The target is a transposase from Collinsella aerofaciens.

Target sequence: ERPKDLMPLLARGRKAASALEESVLASLRSVATVWKEARSQVESCDARIRALLEANAPALLGVEGCGTTTAAALVVAVGDNPGRLKGEAAFSMLCGVSPIPASSGKTERHRLNRGGNRQANWALYEIAIKRMAYDERTRRYVARRTSEGKSRREAIRCLKRYIAREVYRVLMDPNPDGAAPEGPELAKMRKAMRVTQKQAAAELGLSAATLGHLERGKRRSTKLERRYYELLCELKGALPQTAS

Starting minibinder: MKLTKRQKIIHFLFAKFKDYLSYEEIVEIMEIVDKELGFTEEERKEDEQLYEDYKNAFEEMEE

Predicted complex (target, then binder):
Amino acid sequence: ERPKDLMPLLARGRKAASALEESVLASLRSVATVWKEARSQVESCDARIRALLEANAPALLGVEGCGTTTAAALVVAVGDNPGRLKGEAAFSMLCGVSPIPASSGKTERHRLNRGGNRQANWALYEIAIKRMAYDERTRRYVARRTSEGKSRREAIRCLKRYIAREVYRVLMDPNPDGAAPEGPELAKMRKAMRVTQKQAAAELGLSAATLGHLERGKRRSTKLERRYYELLCELKGALPQTAS
Amino acid sequence: MKLTKRQKIIHFLFAKFKDYLSYEEIVEIMEIVDKELGFTEEERKEDEQLYEDYKNAFEEMEE
Repeated sequence: ERPKDLMPLLARGRKAASALEESVLASLRSVATVWKEARSQVESCDARIRALLEANAPALLGVEGCGTTTAAALVVAVGDNPGRLKGEAAFSMLCGVSPIPASSGKTERHRLNRGGNRQANWALYEIAIKRMAYDERTRRYVARRTSEGKSRREAIRCLKRYIAREVYRVLMDPNPDGAAPEGPELAKMRKAMRVTQKQAAAELGLSAATLGHLERGKRRSTKLERRYYELLCELKGALPQTAS
Repeated sequence: MKLTKRQKIIHFLFAKFKDYLSYEEIVEIMEIVDKELGFTEEERKEDEQLYEDYKNAFEEMEE
């Protein structure tokens, strides 16, 4: 919509410039009022999204620079493309950050992967930008890559690939040190997914009583805990819940 | 290493409005915020690279 109020004011010189400033500010305050209301609604949705993320993918909120909007974009991208989660390379392609095959000639440019989810790509870019703003290790990484001859854009794309691998690891294996959560934590995961003991036990080839003993910590088996954890991740569709 | 108050606002605006406003419109809003909250020219200069990075992110999103 055009600001019809501005045309008469432009004709009046210095008073018109001041009145123009006030008209612009009045228009921006009106827009700001609408945006204040929208922001309040966004903040309410943000709190609900955070609660859902904490229940279903809390490890993702632990990724440095990854806020609720960013995490939601990544979760949505994953949920829309479940077959793309067979490995880091597939996830990198989903996010549009896979490296171009070995370049020919002198060009150092890296282009965005055409098949990527644009919202997931933005999410990685946003994490990178936040980290560069406050994390000295990230700034040193970027400085090193640019001293090696890469442009800032190329260095950021390398950083985005590094972040994509971190996100993939968090989404697919929230316990990257290889240790499975113990039985009580596995029980929390099962209950959050609304899977019964009977259903989980059947998938593991166990009785419900045996699974119950594992879940209460009365039976300890590292192998069984790992198989149970892997089952829960598989049933969740690659968005495992972290132990809390 | 912590984000400054100004940087937090910049990140908030880009995170929440990237799908609704252009890069330039978000910058215009931040100019108003700068005036209202009294951020100095030195503080604004310190964040010029941050703006450049977001501008590049918009350009890549369009590719």

All structures and all rises or falls in binding described here were computed, and none was checked by measurement.

The first candidate made the binder replacements A15G, F58M and E60D, and computed binding stayed about level. Position 15 in helix 1 only grazed the target either way. In helix 3, Met58 lay against target Trp122 as Phe58 had. The shorter Asp60 gave up salt bridges to target Arg157 and Lys160 but gained a hydrogen bond to Tyr125. The binder also shifted, and its Asp19 lost a hydrogen bond to target Gln119. The starting design remained the template.

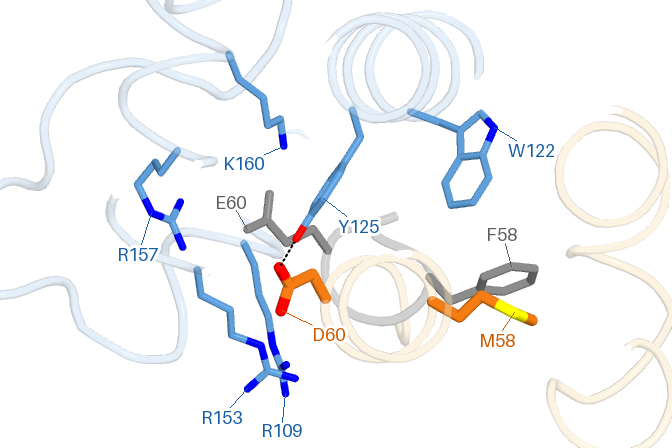
E60D and F58M near target Trp122, Tyr125, Arg157 and Lys160, with old side chains gray, new ones orange and target residues blue. In every panel, a dashed line is a polar contact in that particular model; the discussion ignores those that don't recur across predictions.

With Q7N, K16R and D53R, computed binding fell sharply. No reliable bound arrangement emerged. In the template, Gln7 had only brushed the target, but Lys16 had paired with target Asp46, and Asp53 with target Arg152. Putting one arginine opposite another was a plausible cause, though this candidate could not separate the replacements.

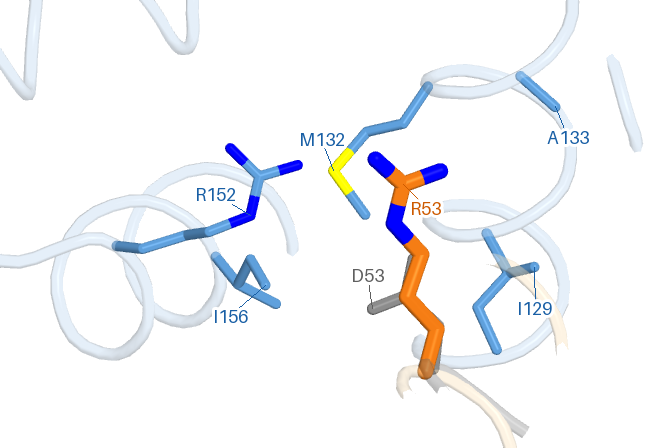
D53R beside target Ile129, Arg152 and Ile156.

D19N left computed binding essentially unchanged. Asn19, in the loop after helix 1, kept the hydrogen bond to target Gln119, although neighboring Lys18 lost its own. The negative charge seemed dispensable here, but the replacement was not kept.

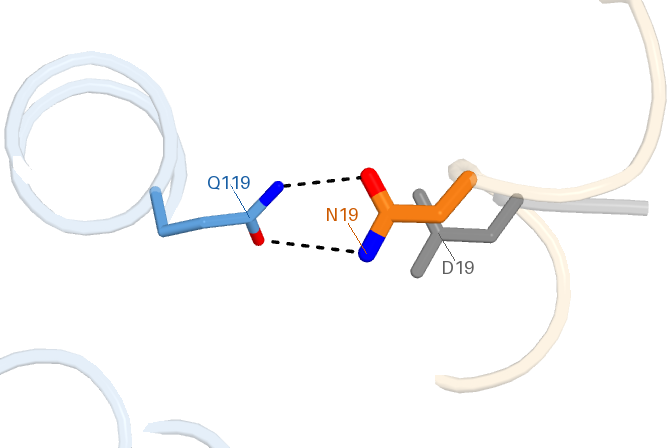
D19N next to target Gln119.

Computed binding went up with N56D. In helix 3, Asn56 had rested on target Arg153 and hydrogen-bonded to it. Asp56, nearly identical in shape, added a charge and formed a salt bridge, which probably outweighed the loss of contact between binder Met1 and target Tyr134. This became the template.

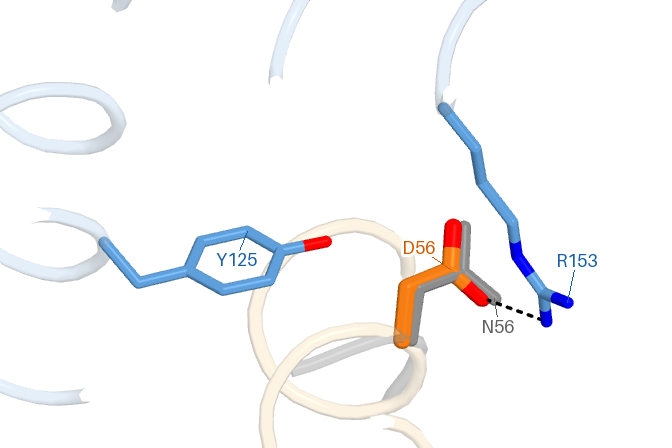
N56D with target Tyr125 and Arg153.

F12L, I29V and L50M together made little difference to computed binding. Leu12 in helix 1 only skimmed target Val42, where the larger Phe12 had packed. Positions 29 and 50 remained marginal, and binder Met1 regained target Tyr134. The template stayed as it was.

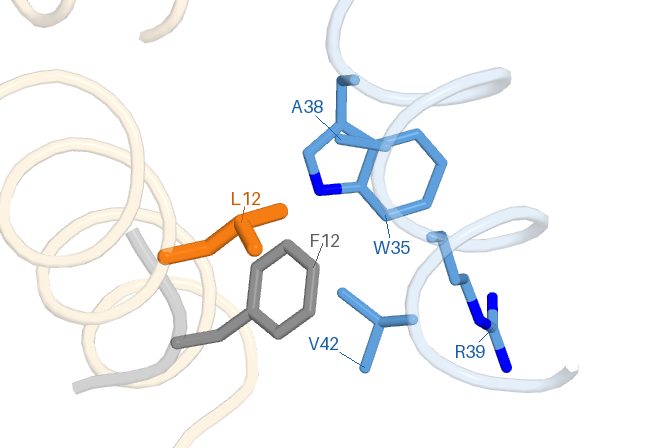
F12L among target Trp35, Arg39 and Val42.

The next candidate carried L13H, D19L and M61L, and computed binding dropped steeply. The complex could not be modelled with confidence. Leu13 had sat against target Trp35, Asp19 had bonded to Gln119, and Met61 had lain on Trp122. Histidine is more polar than leucine, while leucine cannot make a side-chain hydrogen bond and branches where methionine is slender, so any of these could have hurt.

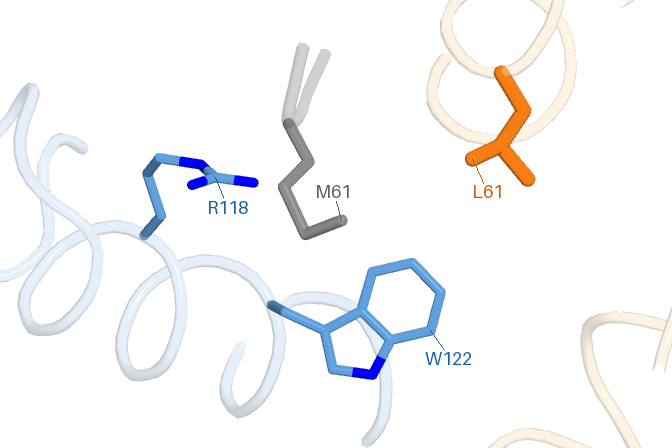
M61L near target Arg118 and Trp122, overlaid on the template's pose.

For L13D, F17Y and F58E, computed binding went far down. There was no dependable pose to inspect. Binder Leu13 and Phe58 had covered target Trp35 and Trp122 respectively, and pressing carboxylates against those rings was likely costly. Phe17 had made only glancing contacts, and its share of the loss was unknown.

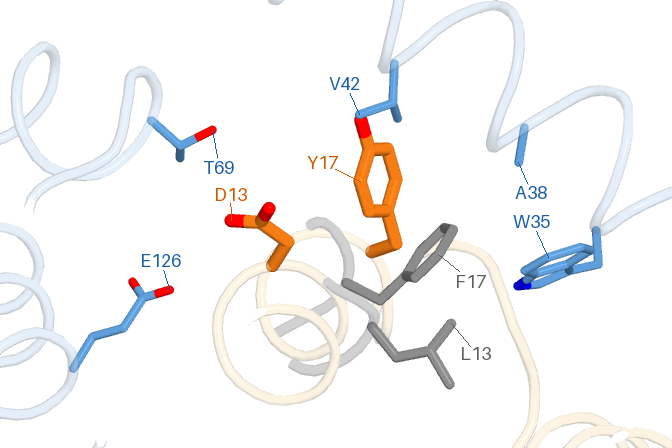
F17Y and L13D near target Trp35, Ala38 and Val42, superimposed on the template's pose.

D53R on its own sent computed binding sharply down. No convincing complex formed in the model. Asp53 had packed against target Ile129 while pairing with Arg152, so arginine presumably brought both crowding and repulsion. This replacement could have been enough to explain the second candidate's loss.

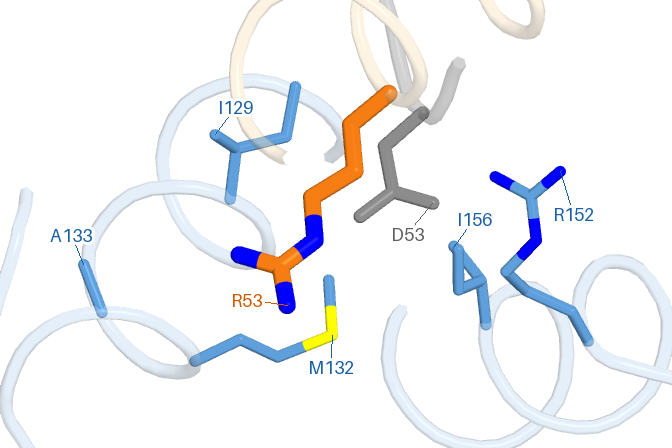
D53R facing target Ile129, Met132 and Arg152.

Computed binding went down with H11Y, K16E and K18Y. Tyr11 kept the histidine's packing on target Ile129 and Lys130, and Tyr18 stayed on Trp122 but lost the bond to Gln119. Lys16 had touched target Val42, hydrogen-bonded to Thr69 and paired with Asp46; Glu16 held none of these, plausibly repelled by the aspartate. The binder shifted, bringing its Tyr54 onto target Glu126 and taking its Glu60 off Tyr125.

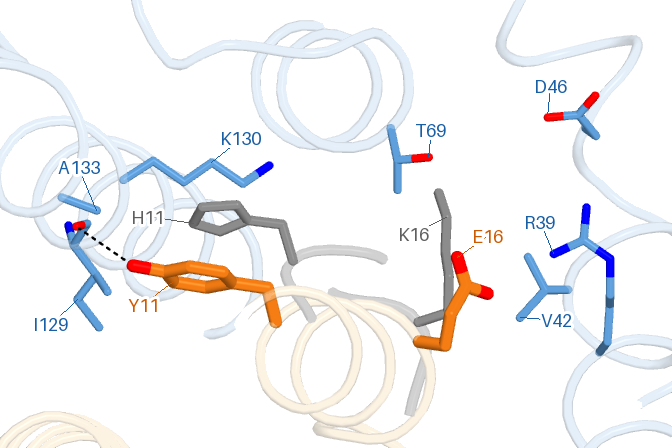
H11Y and K16E with target Asp46, Thr69, Ile129 and Lys130.

F17I also lowered computed binding. Phe17 in helix 1 had only brushed target Trp35 and Ala38, and Ile17 made no lasting contact. Binder Lys18 and Asp19 both lost their hydrogen bonds to target Gln119, while Glu60 and Met61 gained contacts with Tyr125 and Asn121. The phenylalanine may have helped position the adjoining loop.

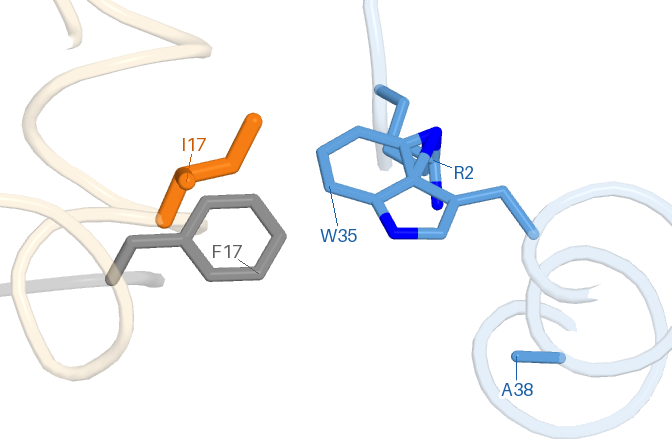
F17I near target Trp35 and Ala38.

After E59N, computed binding was down. Glu59 in helix 3 had formed a salt bridge with target Arg153, whereas the shorter, neutral asparagine found no stable partner. Reach and charge probably both mattered.

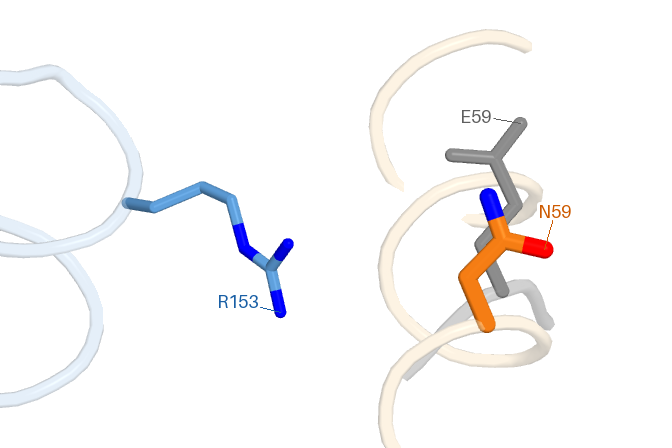
E59N opposite target Arg153.

K16M brought computed binding down as well. Methionine is roughly as long as lysine but lacks the charged amine. It kept none of the contacts with target Val42, Asp46 and Thr69, and the binder moved, suggesting that hydrophobic length alone could not hold this spot.

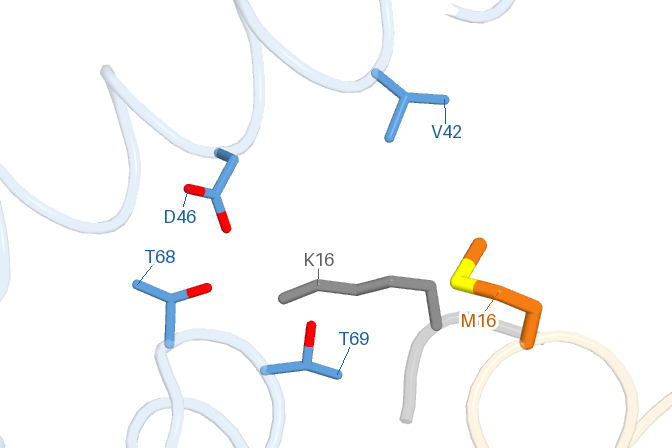
K16M beside target Val42, Asp46 and Thr69.

The combination D19P, D56E and A57E produced a large fall in computed binding. Its placement on the target was uncertain. Binder Ala57 had fitted against target Trp122 and Tyr125, where a long, charged side chain would probably be cramped. Proline also removed the side chain that bonded to target Gln119, and Glu56 lengthened a partner of Arg153, so the cause remained open.

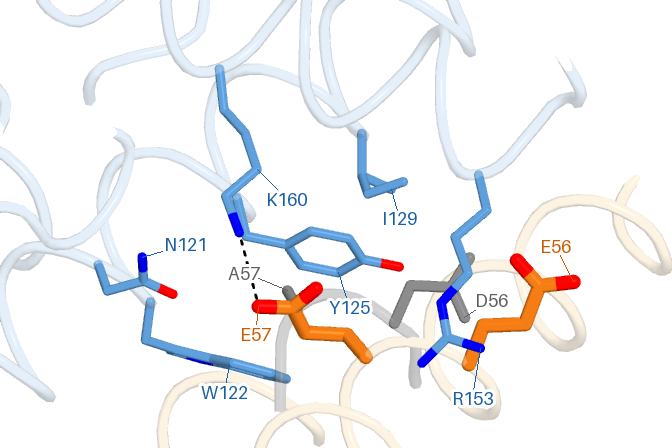
A57E and D56E around target Trp122, Tyr125 and Arg153.

With A15G, I32E and L50I, computed binding rose. Gly15 remained peripheral. In helix 2, Ile32 had packed on target Leu28 and Val31, while Glu32 had no persistent contact in this model. In helix 3, Ile50 settled against target Ala133, where Leu50 had merely grazed Ile129. That closer fit may have helped, but it was never tested alone. All three replacements entered the template.

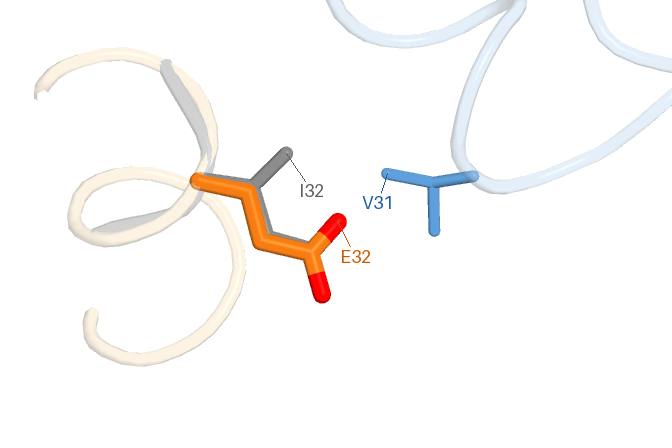
I32E near target Val31, with the previous binder overlaid on the new pose.

Computed binding went down heavily with K18E. No trustworthy pose was found. Lys18 had lain along target Trp122 and hydrogen-bonded to Gln119. Glutamate is shorter and suits an aromatic face less well, and it would have added negative charge beside binder Asp19.

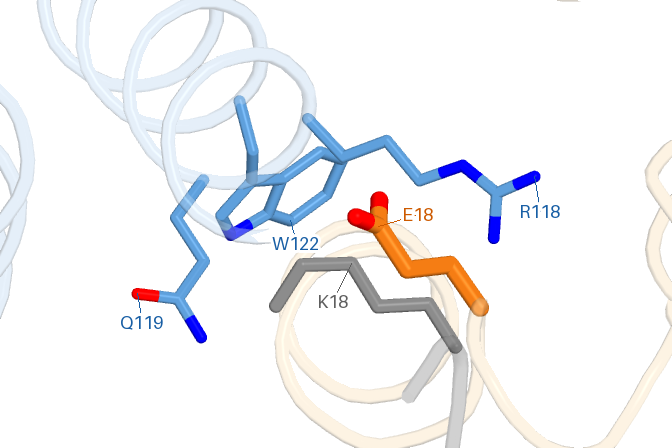
K18E with target Arg118, Gln119 and Trp122.

K8E, D56L and E60D moved computed binding up. Position 8 had no consistent target contact before or after. Asp56 was by now only packing on target Arg153, without its salt bridge, and leucine kept that packing, perhaps suiting the arginine's hydrocarbon stem. Asp60 lost target Arg157 and Lys160, kept its bridge to Arg153 and added a hydrogen bond to Tyr125. Binder Glu36 also reached target Ala32. No single replacement could be credited, and the set became the template.

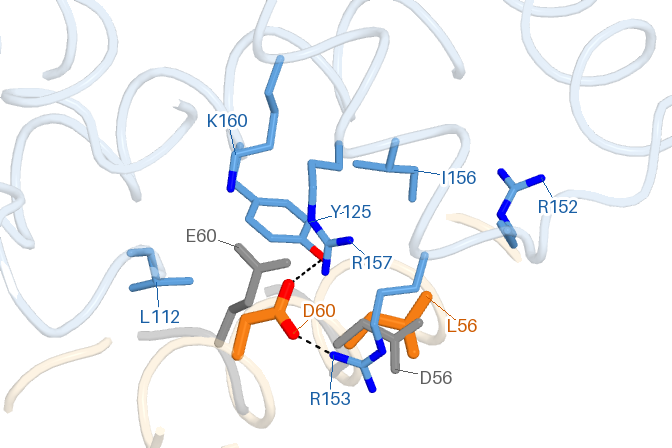
E60D and D56L among target Tyr125, Arg153, Arg157 and Lys160.

H11N caused a steep decline in computed binding. The model gave no credible bound position. His11 had packed on target Ile129 and Lys130, as tyrosine also could, so a ring seemed useful there.

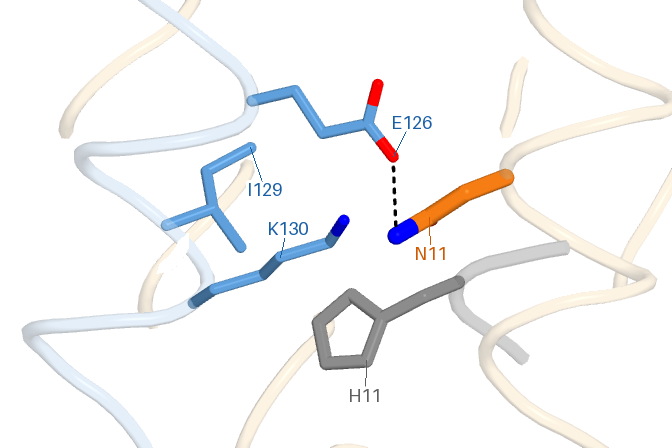
H11N near target Glu126, Ile129 and Lys130.

When H11N came with K16Q and E63Q, computed binding held roughly steady. Asn11 packed only on target Lys130, Gln16 merely brushed Thr69, and binder Glu36 left target Ala32. The terminal Gln63 gained a backbone hydrogen bond to target Arg114. These contacts did not explain why losing both His11 and Lys16 was tolerated, so neither could be called indispensable. The template was retained.

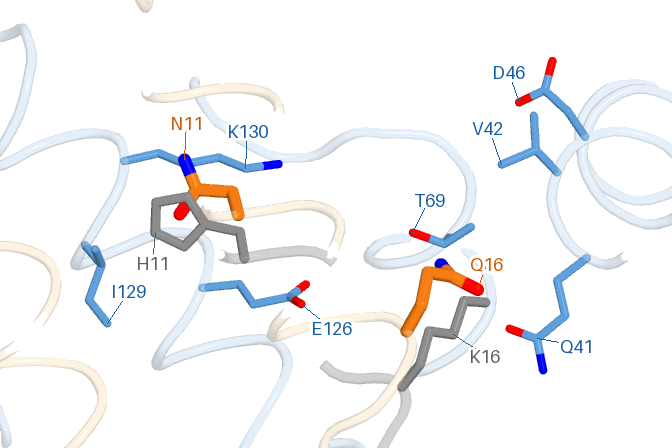
H11N and K16Q with target Asp46, Thr69, Ile129 and Lys130.

The best design was the template carrying K8E, A15G, I32E, L50I, N56L and E60D relative to the start. Its computed binding was far higher than the starting design's, and its interface was predicted with confidence.

Final sequence: MKLTKRQEIIHFLFGKFKDYLSYEEIVEIMEEVDKELGFTEEERKEDEQIYEDYKLAFEDMEE

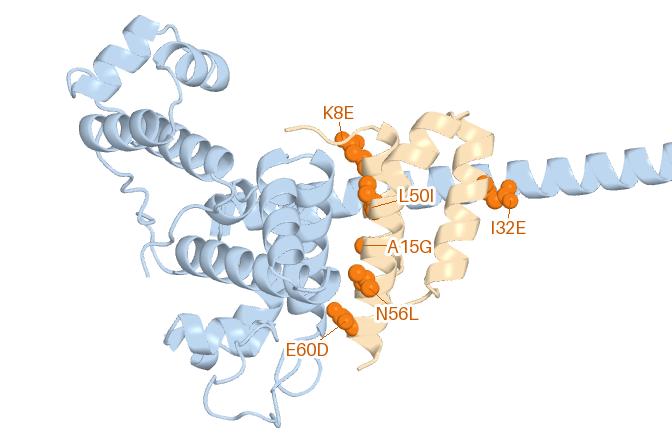
The final complex, with the target pale blue, the binder pale orange and the changed side chains as orange spheres.

Overall, the predictions favored a helix 3 that met the target's arginines with acidic residues: Asp53 for Arg152, and Glu59 and Asp60 for Arg153, with Asp60 also bonding to Tyr125. Position 56 accommodated aspartate or leucine. Target Trp122, Tyr125 and Ile129 were covered by binder Tyr54, a small Ala57, and hydrophobic Phe58 and Met61, with Ile50 against nearby Ala133.

Along helix 1 and its loop, the models favored hydrophobic residues at 12 and 13 against target Trp35, Phe17 over isoleucine, Lys18 on Trp122, and a hydrogen-bonding residue at 19 for Gln119. A ring at 11 and a lysine at 16 facing target Asp46 were the safer choices, though both depended on context. The clearest things to avoid, by these predictions, were charge reversal at 53 or 18 and loss of the acid at 59. Acids at 13, 57 and 58 also looked unfavorable, but were seen only alongside other replacements.